Mutations in a nanobody directed at a KfrA domain protein

The target is a KfrA N-terminal DNA-binding domain-containing protein from Aeromonas.

Target sequence: MNNNEVFKTLLHLTGCSKNKPLLLELFALGGQPEITHSLVRGWRADPASSRGTAMPDWALRAFFAGLFEYRDRQADQGVEVFCFPRDPDARCD

Starting nanobody, numbered sequentially along the chain: QVQLVESGGGLVQAGGSLRLSCAASGYTDNILFMGWFRQAPGKEREGVAAMFNIGDGTLYADSVKGRFTISRDKGKNTVYLQMDSLKPEDTATYYCAALEIPSSSSNKYHWGQGTQVTVSS

Modelled complex:
């Protein structure tokens, strides 16, 4: 499995594929506020296609960092998101 | 630091089943997923299955979909790989892996020692 497959799976698990403002916010929270819809579209496409691009490690790392930061901010407000609780023993679903 | 210990490999006839286990010890809040990679002699290591720490989300290689199932014991840091309908081409060393998100430079994989799976025709 490559970075593009991991990224697409995370978009599905978080619902970000249907929430573009949140998707870009996660990159910004991970230190990459310049990420555009066009770049993300390239990473979501088949990397073998003419419109696909291989997702670099720094971009996937930024998205991961953003997920952790967002979860922590929401948890500070008493909100659980994405079935991604701060307490690993917390029940999901 | 995270340490991973695999078990459950062995020799099985084609069409048979095996179940691999991977127990994790140590701590880190930054593990995104645990899963399985495999490597046959002369081949590159390839991802087989992953269990994400977000929801109980899973990802499978196309070559194993419908035959392999990853699962997790929620009370223990243990993942399992149920391998059914095994084929000779599944013969490989299977490695448990955990993906940690480091704060600075690159994603970091933690690896187990590997367990051999051999499928005879």
């Amino acid at each position: 499995m490559n970075n593009n497959e991991v990224f697409k799976t995370l978009l599905h698990l978080t619902g970000c594929s249907k929430n573009k403002p949140l998707l870009l916010e996660l990159f910004a929270l991970g230190g990459q506020p310049e990420i555009t819809h066009s770049l993300v579209r390239g990473w979501r496409a088949d990397p073998a296609s003419s419109r696909g691009t291989a997702m670099p490690d720094w971009a996937l790392r930024a998205f991961f960092a953003g997920l952790f930061e967002y979860r922590d901010r929401q948890a500070d407000q008493g909100v659980e998101v994405f079935c991604f609780p701060r307490d690993p023993d917390a029940r999901c679903d | 630091q995270v340490q991973l210990v695999e078990s459950g490999g062995g020799l099985v006839q084609a069409g048979g089943s095996l179940r691999l286990s991977c127990a994790a010890s140590g701590y880190t809040d930054n593990i995104l997923f645990m899963g399985w990679f495999r490597q046959a002699p002369g081949k590159e290591r390839e991802g087989v299955a992953a269990m994400f720490n977000i929801g109980d989300g899973t990802l499978y290689a196309d070559s194993v979909k419908g035959r392999f199932t990853i699962s997790r014991d929620k009370g223990k840091n243990t993942v399992y790989l149920q391998m059914d309908s095994l084929k000779p081409e599944d013969t490989a060393t299977y490695y448990c892996a955990a993906l940690e998100i480091p704060s600075s430079s690159s994603n970091k994989y933690h690896w187990g020692q590997g367990t051999q799976v051999t499928v005879s025709s």

All structures and binding effects described here come from computation, and none has been measured.

1. The first design applies D29→R, I101→L and S105→D to the starting nanobody, the initial reference. D29 in CDR1 grazes target F68, while in CDR3 I101 rests on target F64 and S105 makes a backbone hydrogen bond to target R61. The design outperforms the start in silico and becomes the reference. R29 forms a backbone hydrogen bond to target R71 and a salt bridge with target D72, despite lying near the like charges of R71 and R86. L101 spreads over target F64, A65 and F68, and D105 loses the hydrogen bond. Either the new polar contacts or the broader packing could explain the gain.

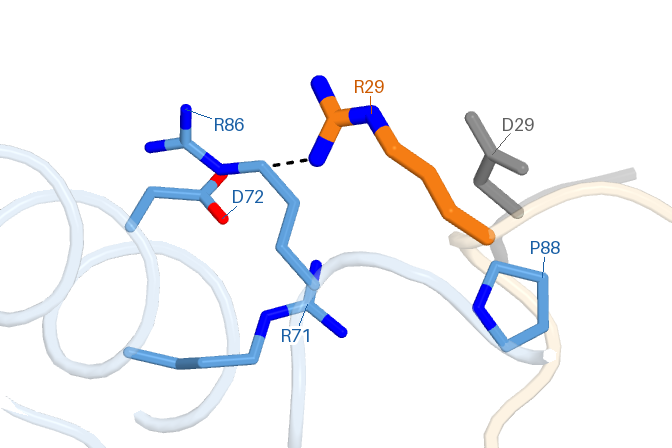
D29→R beside target R71, D72, R86 and P88, with the old side chain gray, the new one orange and target residues blue. In every panel, a dashed line is a polar contact in that particular model; the text goes by what most predictions agree on, which may be fewer bonds.

2. Y27→F, F52→H and G57→A are made together. Y27 lies against target P88. In CDR2, F52 covers V6, T9, L10 and L13 of a target helix, and G57 brushes that same L13. By the score the design is far inferior to the reference, and it has no reliable pose. A smaller, more polar histidine probably suits this largely hydrophobic helix face poorly, although the other mutations may contribute.

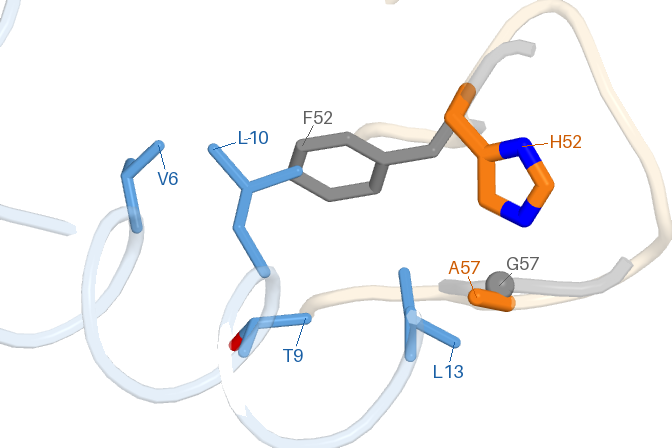
F52→H and G57→A, overlaid on the reference pose, with target V6, T9, L10 and L13.

3. L101→I and P102→I alter adjacent CDR3 residues. L101 contacts target F64, A65 and F68, whereas P102 has no persistent partner. This design is superior by the score and takes over as the reference. The restored I101 touches target F64 and F68, and I102 makes no stable contact. Elsewhere, binder S104 settles on target G30, and binder R29 loses its salt bridge. The contacts do not clearly explain the gain, but removing proline's backbone constraint may let the loop sit better.

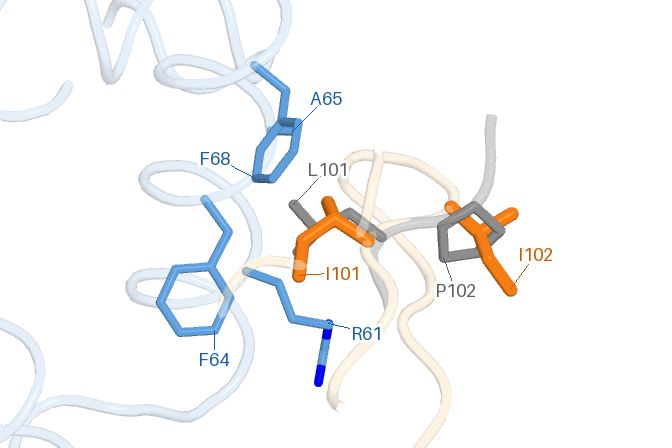
L101→I and P102→I with target R61, F64, A65 and F68.

4. R29→D is paired with G55→V. R29 leans on target R86 and keeps its backbone hydrogen bond to target R71, while G55 in CDR2 bonds backbone to backbone with target C83. The pair underperforms the reference severely in silico. No dependable placement emerges. A branched valine may obstruct the close backbone approach that glycine allows, though its effect cannot be separated from the charge reversal.

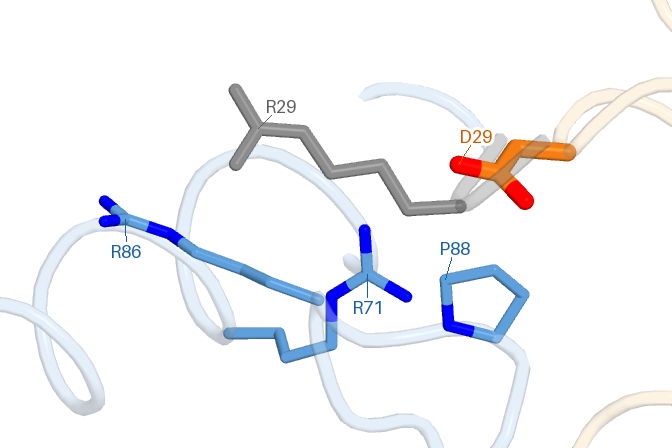
R29→D with target R71, R86 and P88.

5. This design combines R29→E, N53→M and S104→H. R29 adjoins target R71 and R86, N53 in CDR2 skims target C83, F84 and P85, and S104 sits on target G30. The result is inferior to the reference by the score. E29 retains the backbone bond and forms a salt bridge with target R86, but lies near the negative target D72. M53 and H104 change the contacts little. Binder R72 gains a hydrogen bond to the backbone of target P88 as binder Y27 leaves that proline. Repulsion and lost packing may outweigh the new bonds.

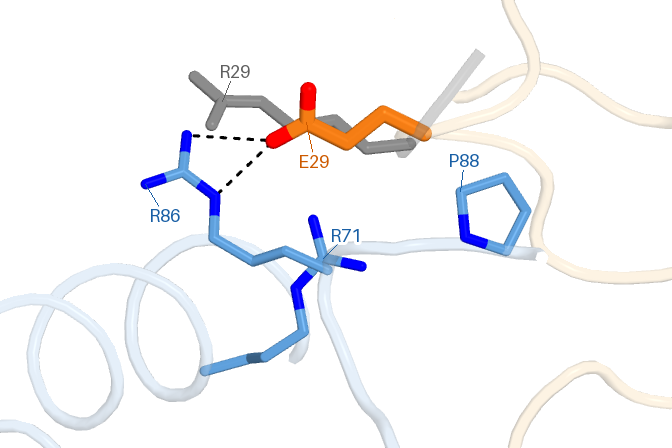
R29→E near target R71, R86 and P88.

6. R29→D is combined with N107→I. R29 meets target R71 and R86, and N107 in CDR3 lies against target R61. In silico, the design underperforms the reference by a wide margin. D29 preserves both contacts, and I107 adds target F64 to R61, but binder S104 parts from target G30. These modest changes leave the size of the loss unexplained.

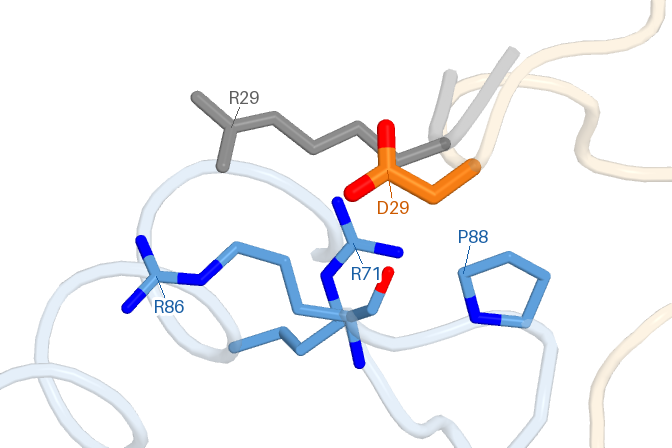
R29→D alongside target R71, R86 and P88.

7. L32→I, L59→S and L99→F replace one leucine in each CDR. L32 contacts target L10, F64 and F68; L59 covers target M1, E5 and V6; L99 rests on target F64. The score rates this design far inferior to the reference. The nanobody shifts, leaving I32 against target V6 and F64, S59 without a lasting contact, and F99 only brushing target N3 and L60. Binder F33 and F52 reach target M1, but binder R29 loses its backbone bond and Y27 its packing. The leucines seem collectively to set how the nanobody sits.

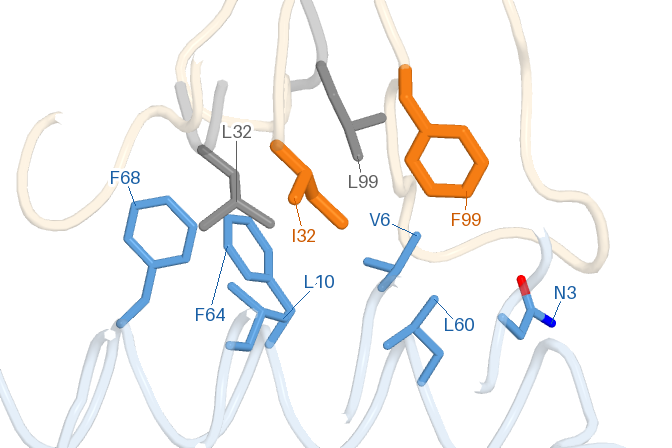
L32→I and L99→F among target N3, V6, L10, L60, F64 and F68.

8. F52→V and L59→W redistribute bulk within CDR2. F52 spans target V6, T9, L10 and L13, and L59 meets target M1, E5 and V6. The design greatly underperforms the reference in silico, and its binding mode is uncertain. Valine is probably too short to replace the ring, and tryptophan may be too large for the neighboring site.

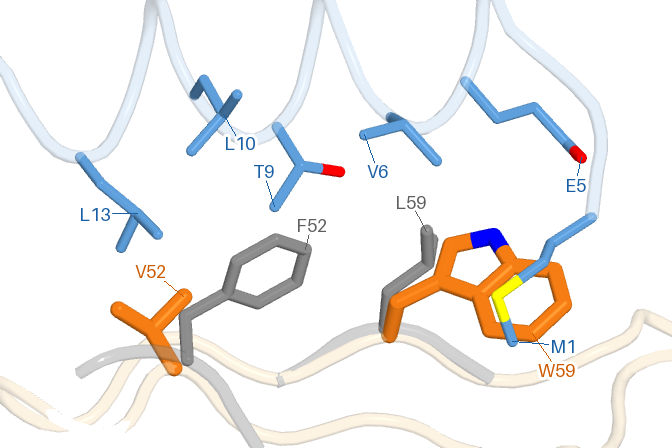
L59→W and F52→V, superimposed on the reference pose, with target M1, E5, V6, T9, L10 and L13.

9. F52→M and S104→M introduce two methionines. F52 lies across the target helix from V6 to L13, and S104 touches target G30. By the score, the outcome is markedly inferior to the reference. M52 holds only target L13, while M104 reaches target G30 and G31. Lost helix coverage is the likelier cause, since a flexible chain lacks the broad face of a phenyl ring even though both are hydrophobic.

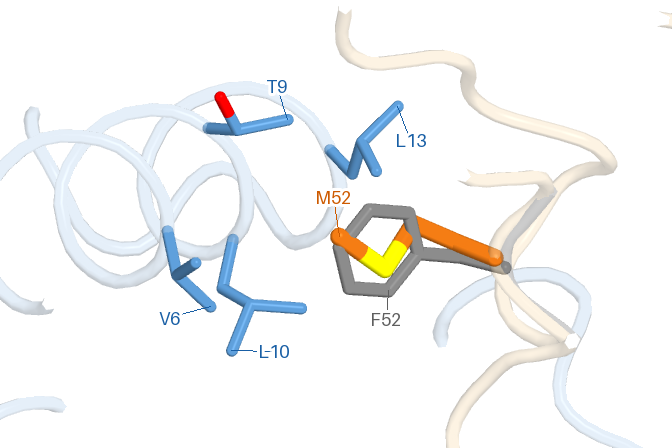
F52→M with target V6, T9, L10 and L13.

10. R29→Q, L99→R and S104→Y come next. R29 contacts target R71 and R86, L99 target F64, and S104 target G30. The combination underperforms the reference heavily in silico. Q29 loses the backbone bond and merely grazes target F68 and P88, and Y104 only skims target R61 and A65. R99 stays on target F64 but brings a charge to a nonpolar patch, where shedding water may be costly.

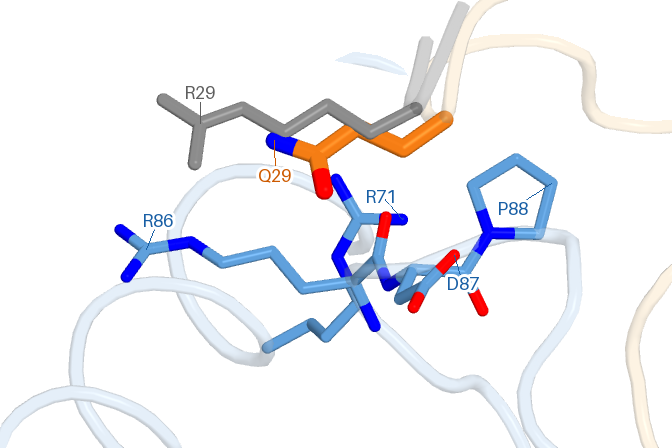
R29→Q with target R71, R86, D87 and P88.

11. R29→S and N107→A shorten two side chains, the first beside target R71 and R86 and the second on target R61. The design is inferior to the reference by the score. S29 keeps both contacts and adds a hydrogen bond to the backbone of target R86, whereas A107 scarcely reaches target R61. The added bond apparently fails to repay the lost side-chain surface.

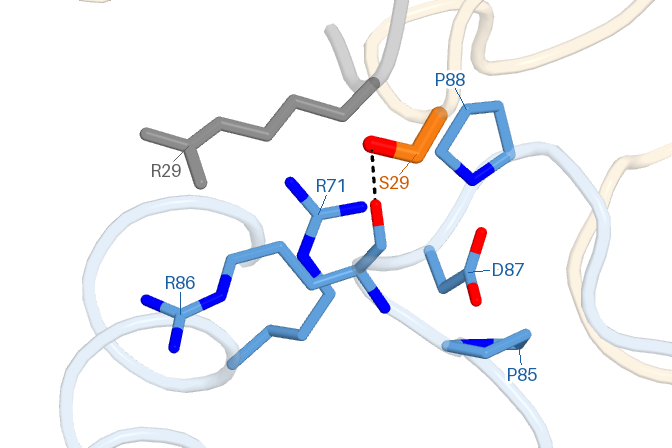
R29→S with target R71, P85, R86, D87 and P88.

12. L32→Y accompanies D105→E. L32 nestles among target L10, F64 and F68, and D105 lightly touches target R61. In silico this design underperforms the reference substantially. Y32 keeps both phenylalanines but exchanges target L10 for F84, and E105 makes a backbone hydrogen bond to target R61. The longer, hydroxyl-bearing ring may fit this hydrophobic site less well than leucine.

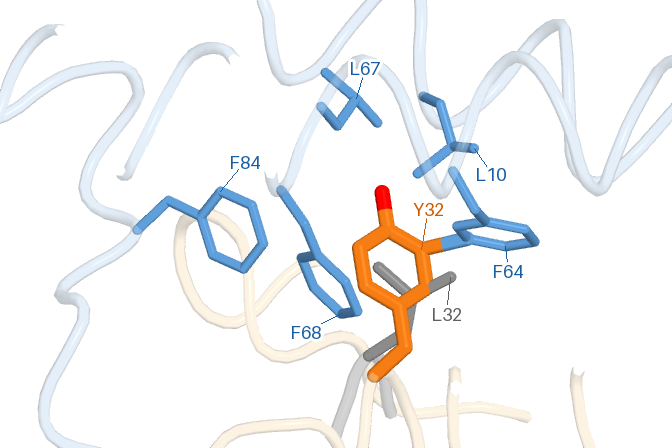
L32→Y among target L10, F64, L67, F68 and F84.

13. R29→S, G57→P and D105→T are introduced together. R29 engages target R71 and R86, while G57 and D105 make glancing contact with target L13 and R61, respectively. The design proves far inferior to the reference by the score and cannot be positioned reliably. Because design 11 retains a pose with S29, suspicion falls on proline, which could distort CDR2, although T105 is not excluded.

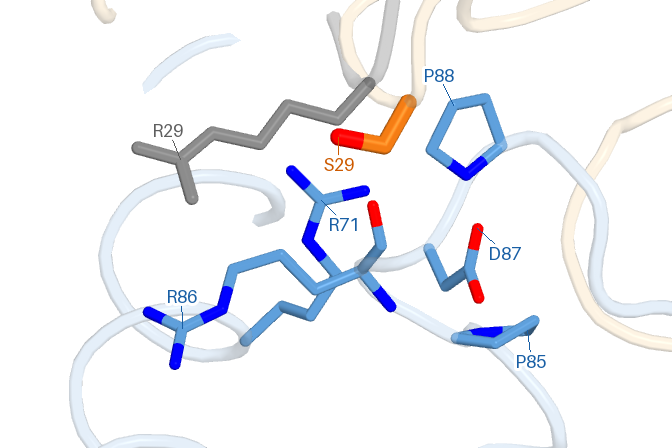
R29→S, overlaid on the reference pose, with target R71, P85, R86, D87 and P88.

14. L32→W and N53→F add two aromatic side chains. L32 sits against target L10, F64 and F68, and N53 skirts target C83, F84 and P85. The pair sharply underperforms the reference in silico, with no trustworthy model of the complex. Crowding at position 32 would be consistent with design 12, but neither design tests that position alone.

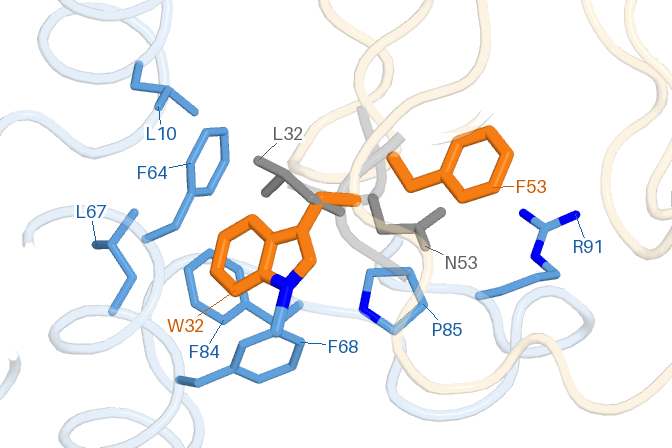
L32→W and N53→F with target L10, F64, L67, F68, F84, P85 and R91.

15. N53→Y and I54→L change neighbors in CDR2. N53 lies at the edge of target C83, F84 and P85, and I54 presses on target L13, F82 and F84. By the score, the design is greatly inferior to the reference. Y53 reaches target P88, and L54 adds target T14 and L67 to the existing partners. The richer contacts do not explain the loss; strain beside binder G55 is one possibility.

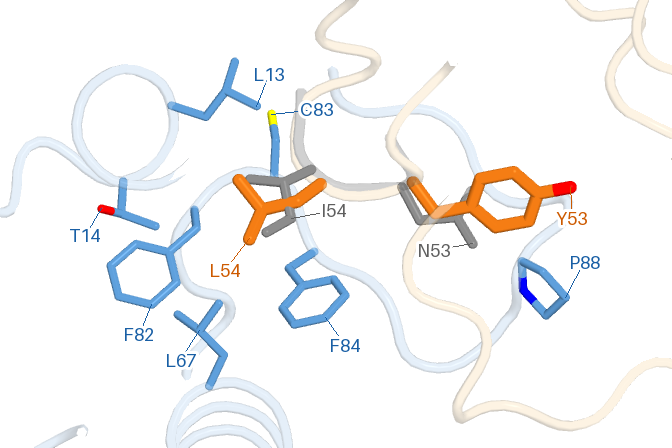
I54→L and N53→Y with target L13, T14, L67, F82, C83, F84 and P88.

16. R29→D is joined by D105→T. R29 borders target R71 and R86, and D105 grazes target R61. The design underperforms the reference considerably in silico. D29 keeps the backbone bond and forms a salt bridge with target R71, while T105 remains peripheral. As in design 5, pairing an acid with a target arginine does not ensure a gain, and the contacts offer no clear cause for the loss.

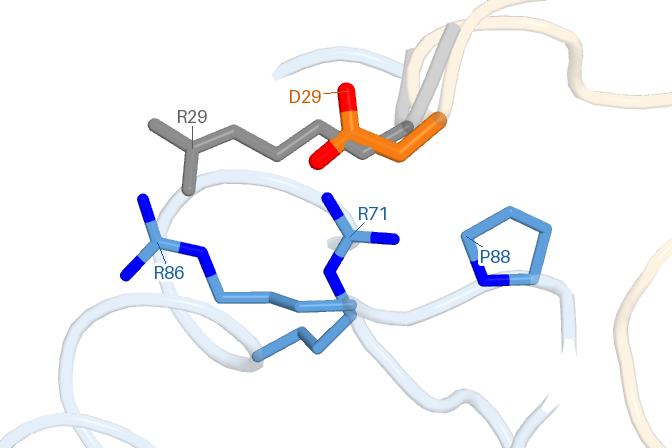
R29→D beside target R71, R86 and P88.

17. A50→L and S104→M enlarge two small residues. A50 in CDR2 touches target M1, and S104 touches target G30. The design outperforms the reference in silico and replaces it. L50 remains on target M1, and M104 extends across target G30 and A65. Both plausibly add nonpolar surface while leaving the central contacts intact, though neither is tested alone. The presence of M104 here also points to F52→M as the main liability in design 9.

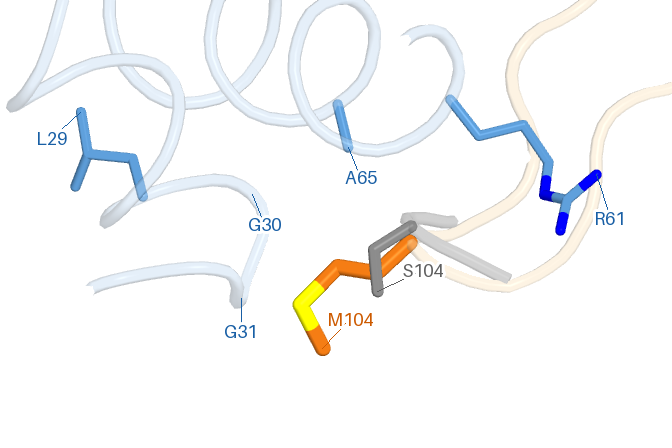
S104→M with target L29, G30, G31, R61 and A65.

Design 17 is the best overall and is far superior to the start by the score, with a confidently predicted interface. It carries D29→R, A50→L, P102→I, S104→M and S105→D.

Final sequence: QVQLVESGGGLVQAGGSLRLSCAASGYTRNILFMGWFRQAPGKEREGVALMFNIGDGTLYADSVKGRFTISRDKGKNTVYLQMDSLKPEDTATYYCAALEIISMDSNKYHWGQGTQVTVSS

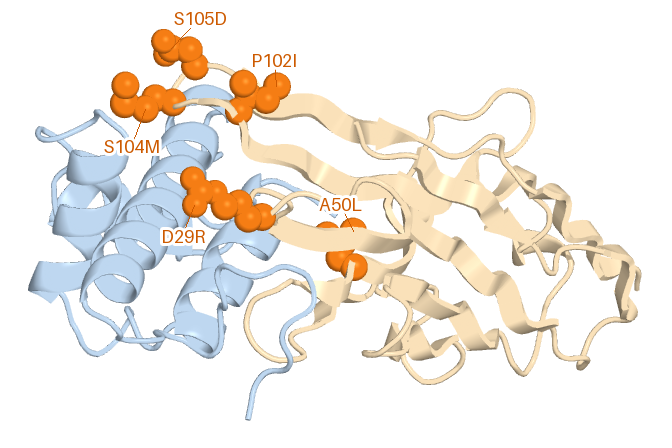
The whole final complex, with the target pale blue, the binder pale orange and side chains that differ from the start as orange spheres.

The predictions favor a binder that covers the target's helices with closely fitted hydrophobic side chains. Binder F52 supplies a ring for target V6, T9, L10 and L13, with binder L50 and L59 around target M1. Aliphatic L32, L99 and I101 of the binder gather on target F64. At the target's F82–F84 loop, the preferred arrangement is isoleucine at binder position 54 and a backbone-bonded glycine at 55.

Around this core, the favored design has Y27 on target P88, M104 on target G30 and A65, N107 on target R61, and isoleucine at 102. It also keeps R29 despite the nearby target arginines. Every design that replaces R29 has poorer predicted binding, although each carries other mutations too.

With the same caution about combined mutations, the predictions disfavor smaller or polar substitutes for binder F52, aromatic residues at 32 or 53, replacement of L59 or L99, and loss of the glycines at 55 and 57. Extra contacts and salt bridges are unreliable guides here, and modelled binding fares best when the hydrophobic core is preserved and changes are confined to its edges.